Interviewer: The target is an ABM domain-containing protein from Rhodobacterales.

Target sequence: MHALFFEMRPKPGHLDHYFDHVARLRPVLDRHRGLVFLERYGSLSDPDLLLSHQLWDSEEAIAGWRADAQHRRSQTAGRTVHFADYRIRVGERIWHRAPGTATTESRADVAASRSCVLALYGTRPLTDGGLSAFESFTRKGRYISLGAFETPSRAHDVIARGELIGVDEMALYGIHRDYGQFDRSEAPD

Starting minibinder: MNFRRFSFFEDFSEETIEKLFKAFKESYESENLSGFIKRIREEFPGLSERQLIKILFTFMHFFENEN

Structure prediction before any mutation:
Amino acid sequence: MHALFFEMRPKPGHLDHYFDHVARLRPVLDRHRGLVFLERYGSLSDPDLLLSHQLWDSEEAIAGWRADAQHRRSQTAGRTVHFADYRIRVGERIWHRAPGTATTESRADVAASRSCVLALYGTRPLTDGGLSAFESFTRKGRYISLGAFETPSRAHDVIARGELIGVDEMALYGIHRDYGQFDRSEAPD
Amino acid sequence: MNFRRFSFFEDFSEETIEKLFKAFKESYESENLSGFIKRIREEFPGLSERQLIKILFTFMHFFENEN
């Protein structure tokens, strides 16, 4: 299982252009196989920050999708960007806990040298331990709480420290790509 | 479609919501959500940007899962 975390802030006054671009990209997205999950969230701490969260069955599918999306954006708007800022992180699930599933999908020490994202899904926003909370636009009372950590061990310390009230699913992603509008060194070709 | 799961729609009739969703679908299929956004801002001038985003993603979700 591979995750995409797309954080973005539309430019002031560009919301209509942003949504027109989203509509143009839907047929492009539909050509890519392996999409398992797509949900959109709004940040609770930053009213301008949006999150598109996706799960895919392969990293190659994510890379192909993101390369096509970037090419389409360049063709339609020239090099004009409708975001004030964006960040894309792509990672492989290295640890997982959910009701009715086996714990731990892969060894945390395999990703011990890479940064990771902890994702906590549930009915309450969590902000302790370096977490940022987002509320689902499409599922009332659903939240994702995200934390970026230098190692999987740091993320597990947050999990172990306390009762994570309202959390019904947890996943840890070892990050393979981390890029934004102005730093594209890790972007797919 | 149960739009009443979303707080914005709690105060609207089902007829109003369905009319807005029909207009949304036409604009989405023609790749012109800017036209729909302009209409919504004119009909609901007190609408916040966050509320507008909620409407758009809610309607996109329902349209994408309809057929």

Designer: All structures and binding outcomes here are a model's predictions, and none comes from an experiment.

Interviewer: The first trial is Ile53Val, in the binder's third helix. What happens?

Designer: Computed binding stays about level. Isoleucine sits against the target's Leu15, Phe19, Leu50 and Phe137, and the smaller valine keeps all but Leu50. That greasy patch seems to accept either branched side chain. The starting design remains the template, our best so far.

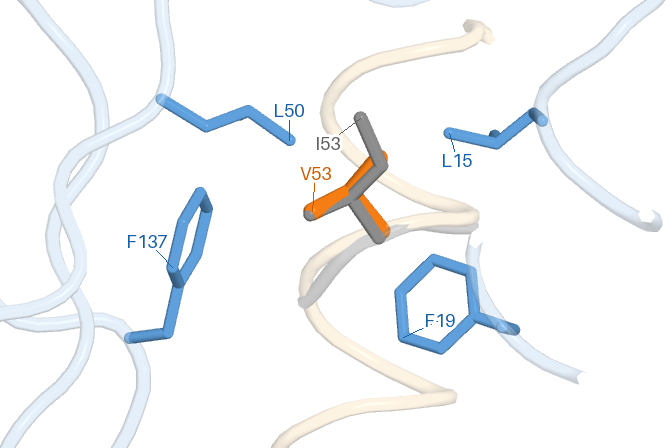
Ile53Val beside the target's Leu15, Phe19, Leu50 and Phe137, with the old side chain gray, the new one orange and target residues blue. These views use one predicted model apiece and draw its polar contacts as dashes; the discussion ignores those that don't recur across predictions.

Interviewer: What about Leu33Met, in the second helix?

Designer: The modelled interaction gets stronger, and this becomes the template. Leucine rests on the target's Phe19 and makes a backbone hydrogen bond to Asp20. Methionine keeps both and also packs against Asp16 and Asp20, so its flexible chain may follow this surface better. The gain comes even though the binder's Ser34 loses its hydrogen bonds to Asp20.

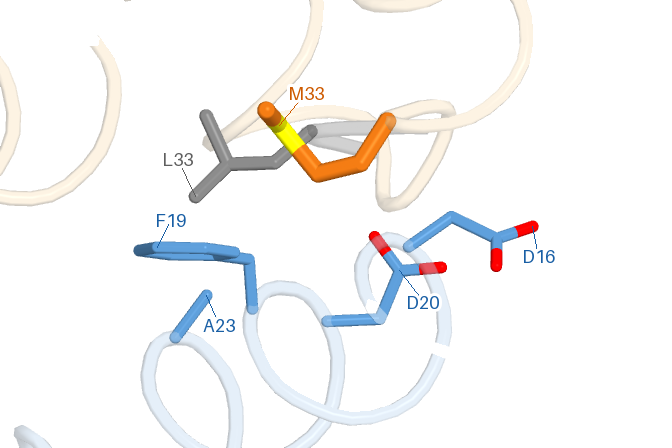
Leu33Met with the target's Asp16, Phe19, Asp20 and Ala23.

Interviewer: And Met60Ile, in the third helix?

Designer: This is expected to be a stronger binder, so Ile60 is carried forward. Methionine reaches the target's Phe19, Val22 and Arg40, while isoleucine keeps only Phe19. A compact hydrophobic side chain may seat better there, but the contacts alone don't explain the gain.

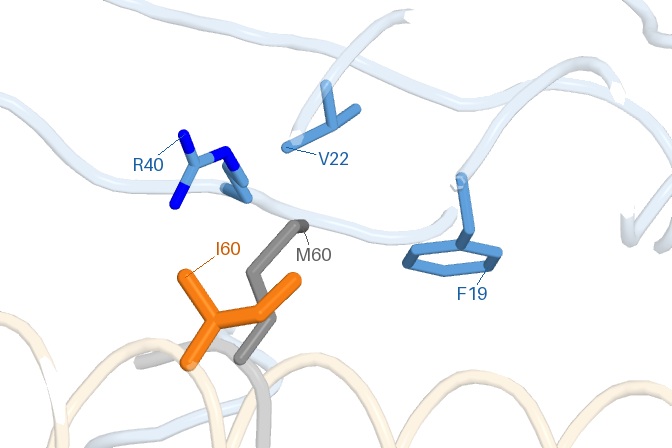
Met60Ile with the target's Phe19, Val22 and Arg40.

Interviewer: How does Phe6Thr fare, in the loop near the binder's start?

Designer: Predicted binding hardly moves, and the template stands. The ring leans on the target's Thr138, whereas threonine only grazes Phe137 and Thr138. That packing apparently contributes little.

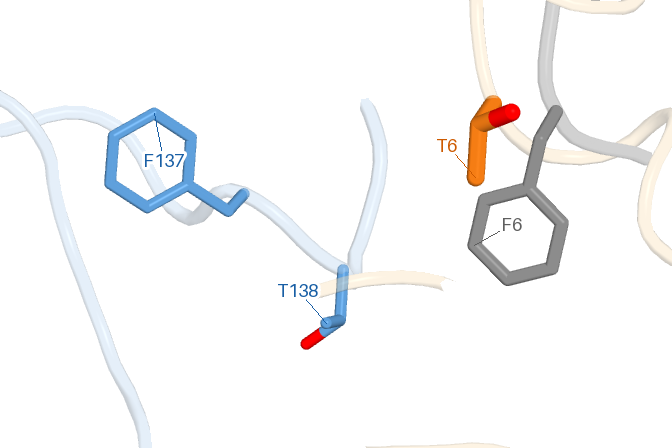
Phe6Thr with the target's Phe137 and Thr138.

Interviewer: What does Met33Tyr do?

Designer: Computed binding goes down sharply, so Met33 stays. Tyrosine still meets the target's Phe19 and reaches Ala23, but gives up the packing and backbone hydrogen bond with Asp20. The binder's Tyr28 and Glu31 both lose Ala23, which suggests that the rigid ring crowds its neighbors out.

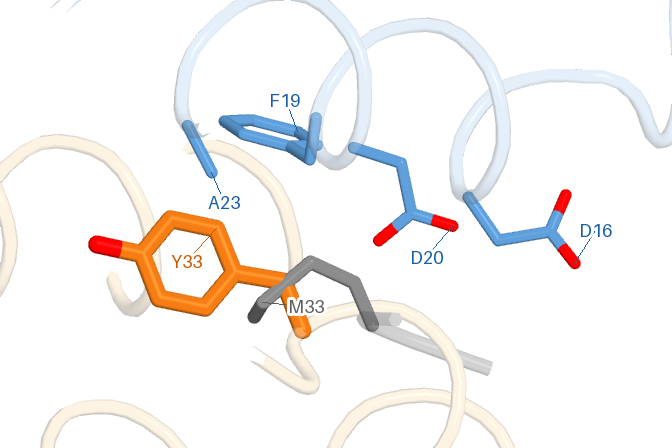
Met33Tyr with the target's Asp16, Phe19, Asp20 and Ala23.

Interviewer: And Ile53Val again, now alongside Met33 and Ile60?

Designer: The modelled interaction is essentially unchanged, and so is the template. This time valine keeps all of isoleucine's partners on the target, including Leu50. The binder's Arg50 gains a hydrogen bond to the target's Leu49 backbone, while the binder's Glu64 loses its salt bridge to the target's Arg40.

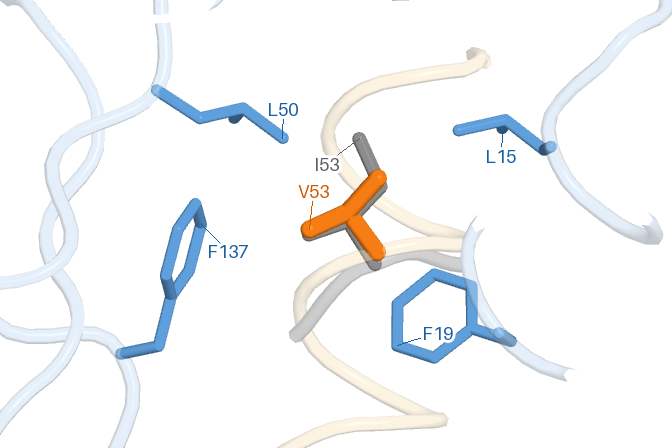
Ile53Val with the target's Leu15, Phe19, Leu50 and Phe137.

Interviewer: What comes of Glu64Met, late in the third helix?

Designer: It is neither a better nor a poorer predicted binder, and is not kept. Glutamate lies against the target's Arg26 and pairs with Arg40, while methionine merely brushes Leu38. The salt bridge looks dispensable, as such pairs often are when water competes for the charges.

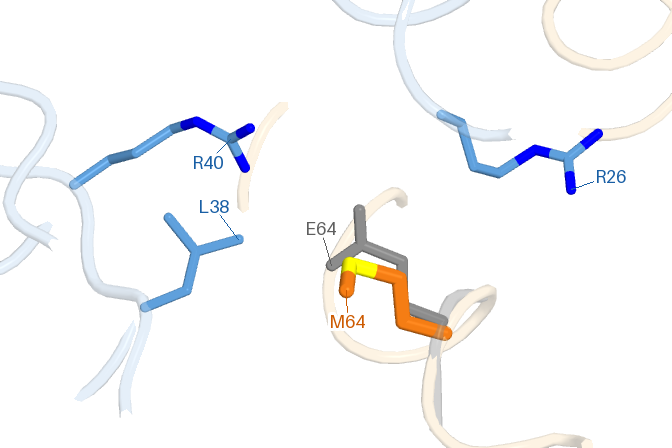
Glu64Met with the target's Arg26, Leu38 and Arg40.

Interviewer: What about Ser34Gly + Glu49Asp + Glu64Asp?

Designer: Computed binding goes up, and all three enter the template. In the second helix, Ser34 packs against the target's Asp16, while glycine only skims Asp16 and Asp20. In the third, Asp49 settles against the target's Leu15, which glutamate scarcely reaches. Asp64 loses the Arg40 salt bridge and most of its contact with Arg26. Shorter side chains might let the helices sit closer, but no single edit can take the credit.

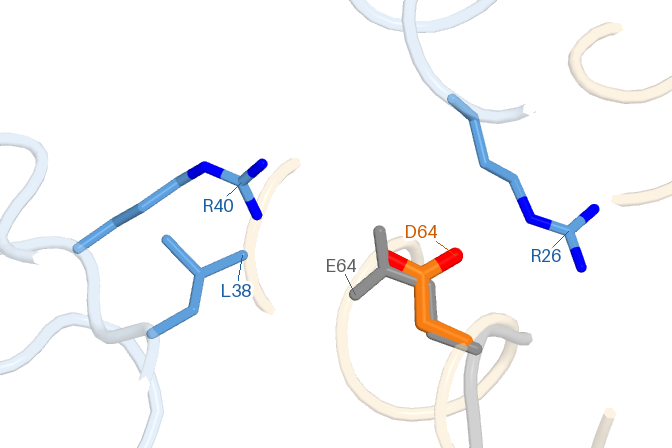
Glu64Asp with the target's Arg26, Leu38 and Arg40.

Interviewer: How does Met33Trp turn out?

Designer: It is a much poorer predicted binder, so methionine remains. Tryptophan spreads over the target's Asp16, Phe19, Asp20 and Ala23, but the backbone hydrogen bond to Asp20 disappears, and the binder's Glu31 comes off Ala23 and Arg24. As with tyrosine, a bulky ring seems to disturb the surrounding fit, however much surface it covers.

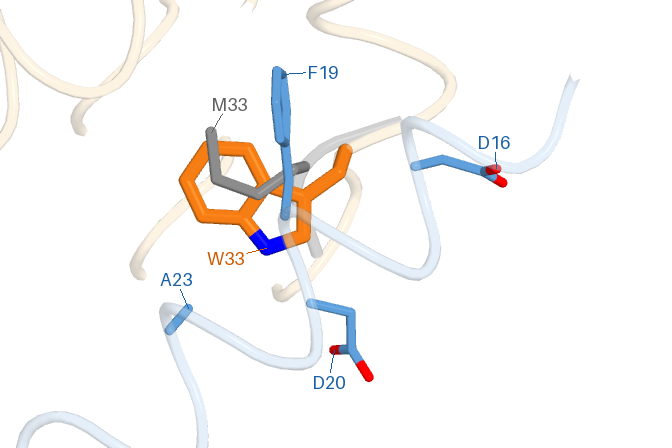
Met33Trp with the target's Asp16, Phe19, Asp20 and Ala23.

Interviewer: And Lys54Tyr + Asp64Gln, both in the third helix?

Designer: The modelled interaction gets weaker, and neither edit is kept. Tyrosine rests on the target's Phe137, as lysine does, while glutamine loses aspartate's faint touch on Arg26. Lysine's flexibility or charge may matter, since position 64 tolerates methionine in an earlier template, but the contacts don't settle the cause.

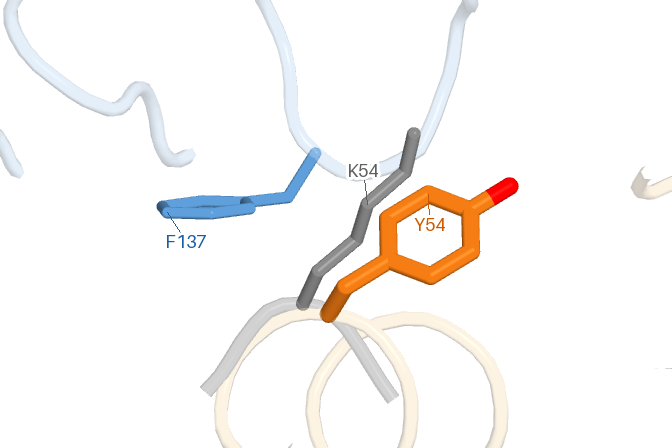
Lys54Tyr with the target's Phe137.

Interviewer: What happens with Met33Ala + Phe63Val?

Designer: This is expected to be a far weaker binder, so the template holds. Alanine keeps the target's Phe19 and the backbone hydrogen bond to Asp20, and touches Asp16. Late in the third helix, Phe63 lies against the target's Arg26, whereas Val63 offers a backbone hydrogen bond instead. Both edits remove hydrophobic bulk, a plausible cost, though their shares can't be separated.

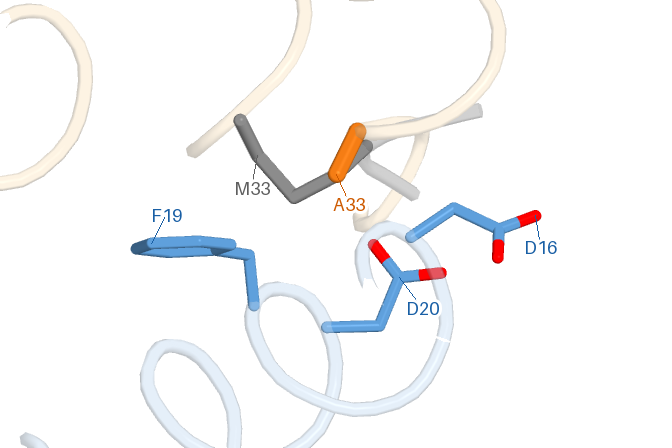
Met33Ala with the target's Asp16, Phe19 and Asp20.

Interviewer: What about Ile53Val + Thr58Ile, in the third helix?

Designer: The pair makes a better predicted binder and joins the template. Valine retains the target's Leu15, Phe19, Leu50 and Phe137, and Ile58, like threonine, only grazes Phe137 and Thr138. The binder's Arg50 again gains the hydrogen bond to Leu49, while its Glu10 loses a salt bridge to the target's Lys140. Valine alone is neutral in earlier templates, which hints at Ile58 or the combination, but Thr58Ile is untested by itself.

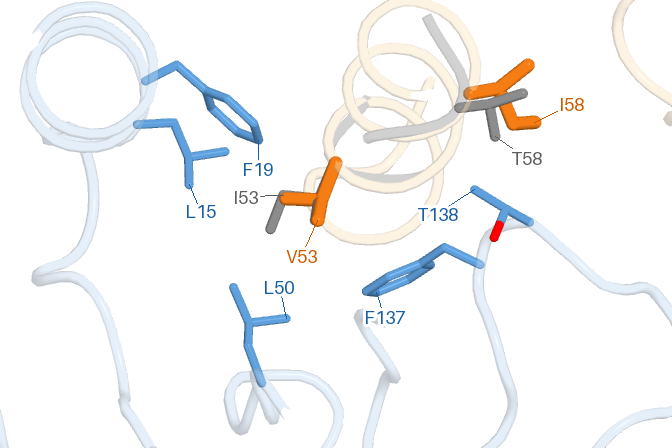
Ile53Val + Thr58Ile with the target's Leu15, Phe19, Leu50, Phe137 and Thr138.

Interviewer: How does Gly34Tyr + Leu56Phe + Ile60Phe do?

Designer: Computed binding goes down, and all three are dropped. Tyr34 packs against the target's Asp16, which glycine hardly reaches. In the third helix, Phe56 adds Val22 to leucine's contact with Phe19, while Phe60 leaves Phe19 for Val22, Ala23 and Arg26. The binder's Tyr28 loses Arg26, and its Glu31 loses Ala23 and a salt bridge to Arg72. Together, the rings may be displacing useful contacts.

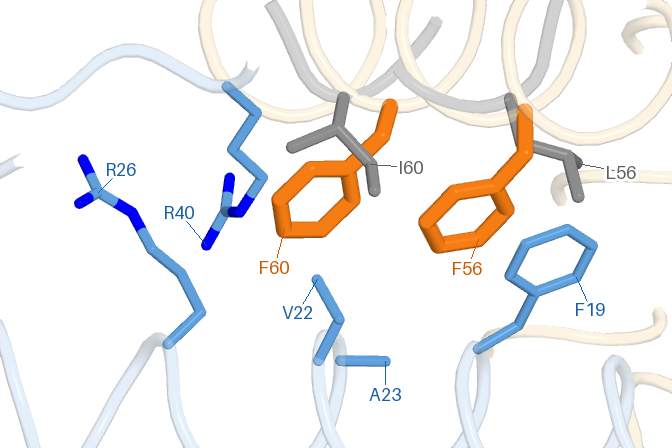
Ile60Phe + Leu56Phe with the target's Phe19, Val22, Ala23, Arg26 and Arg40.

Interviewer: And Lys54Asp + Ile60Gln?

Designer: The modelled interaction gets much weaker, leaving the template as it is. Position 54 still meets the target's Phe137 and position 60 its Phe19, but short, charged aspartate and polar glutamine probably suit those rings less well than lysine's long carbon chain and isoleucine. The binder's Tyr28 and Glu31 also lose Arg26, Ala23 and Arg72 again. Either edit could be responsible.

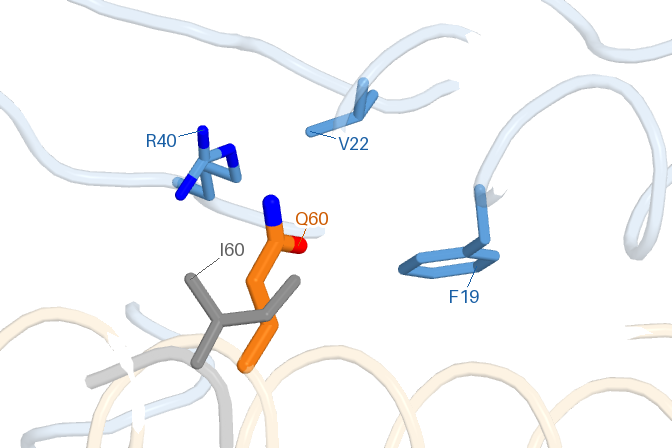
Ile60Gln with the target's Phe19, Val22 and Arg40.

Interviewer: What does Phe63Gln do?

Designer: It is a poorer predicted binder, so Phe63 stays. The ring lies against the target's Arg26, while glutamine finds no lasting partner. The binder's Tyr28 also leaves Arg26, and Asp64 moving onto it doesn't compensate. An aromatic face likely suits this arginine, which also fits the loss in the trial containing Phe63Val.

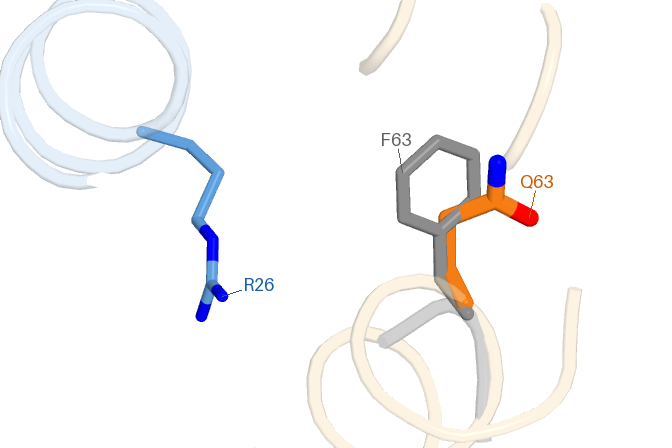
Phe63Gln with the target's Arg26.

Interviewer: Which design is best overall?

Designer: The one carrying Leu33Met + Ser34Gly + Glu49Asp + Ile53Val + Thr58Ile + Met60Ile + Glu64Asp. It is expected to be a far stronger binder than the start, and its interface is predicted with confidence.

Final sequence: MNFRRFSFFEDFSEETIEKLFKAFKESYESENMGGFIKRIREEFPGLSDRQLVKILFIFIHFFDNEN

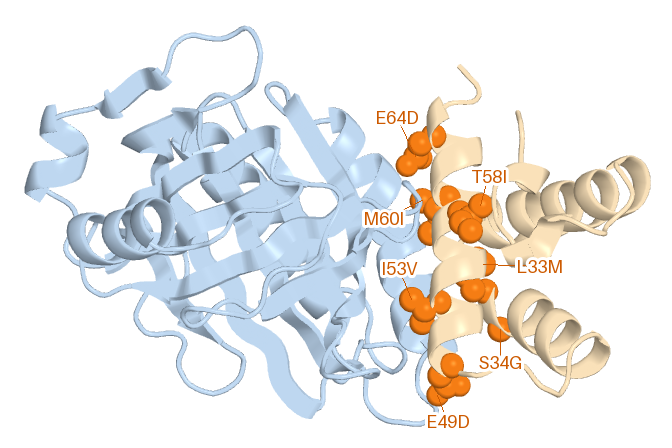
The final complex, with the target pale blue, the binder pale orange and side chains that differ from the start as orange spheres.

Interviewer: What does this target want from a binder?

Designer: The predictions favor hydrophobic cover for the target's Phe19 and nearby Leu15, Leu50 and Phe137, supplied by the binder's Met33, Ile37, Val53, Leu56, Phe57 and Ile60. They prefer flexible methionine at 33, with its backbone bonded to the target's Asp20, compact isoleucine at 60, and either valine or isoleucine at 53.

Around that core, they favor an aromatic ring at 63 against the target's Arg26 and, less certainly, lysine at 54 against Phe137. The binder's Arg50 hydrogen bonds to the target's backbone at Ser43, Asp46, Pro47 and Leu49, though no trial tests it. Gly34, Asp49, Ile58 and Asp64 have support only in combination, while the ring at 6 and the salt bridge from 64 appear optional.

They argue against large rings at 33 and glutamine at 63. The combined edits also caution against alanine at 33, polar replacements at 54 and 60, and crowding 34, 56 and 60 with aromatics, where extra contact comes with weaker predicted binding.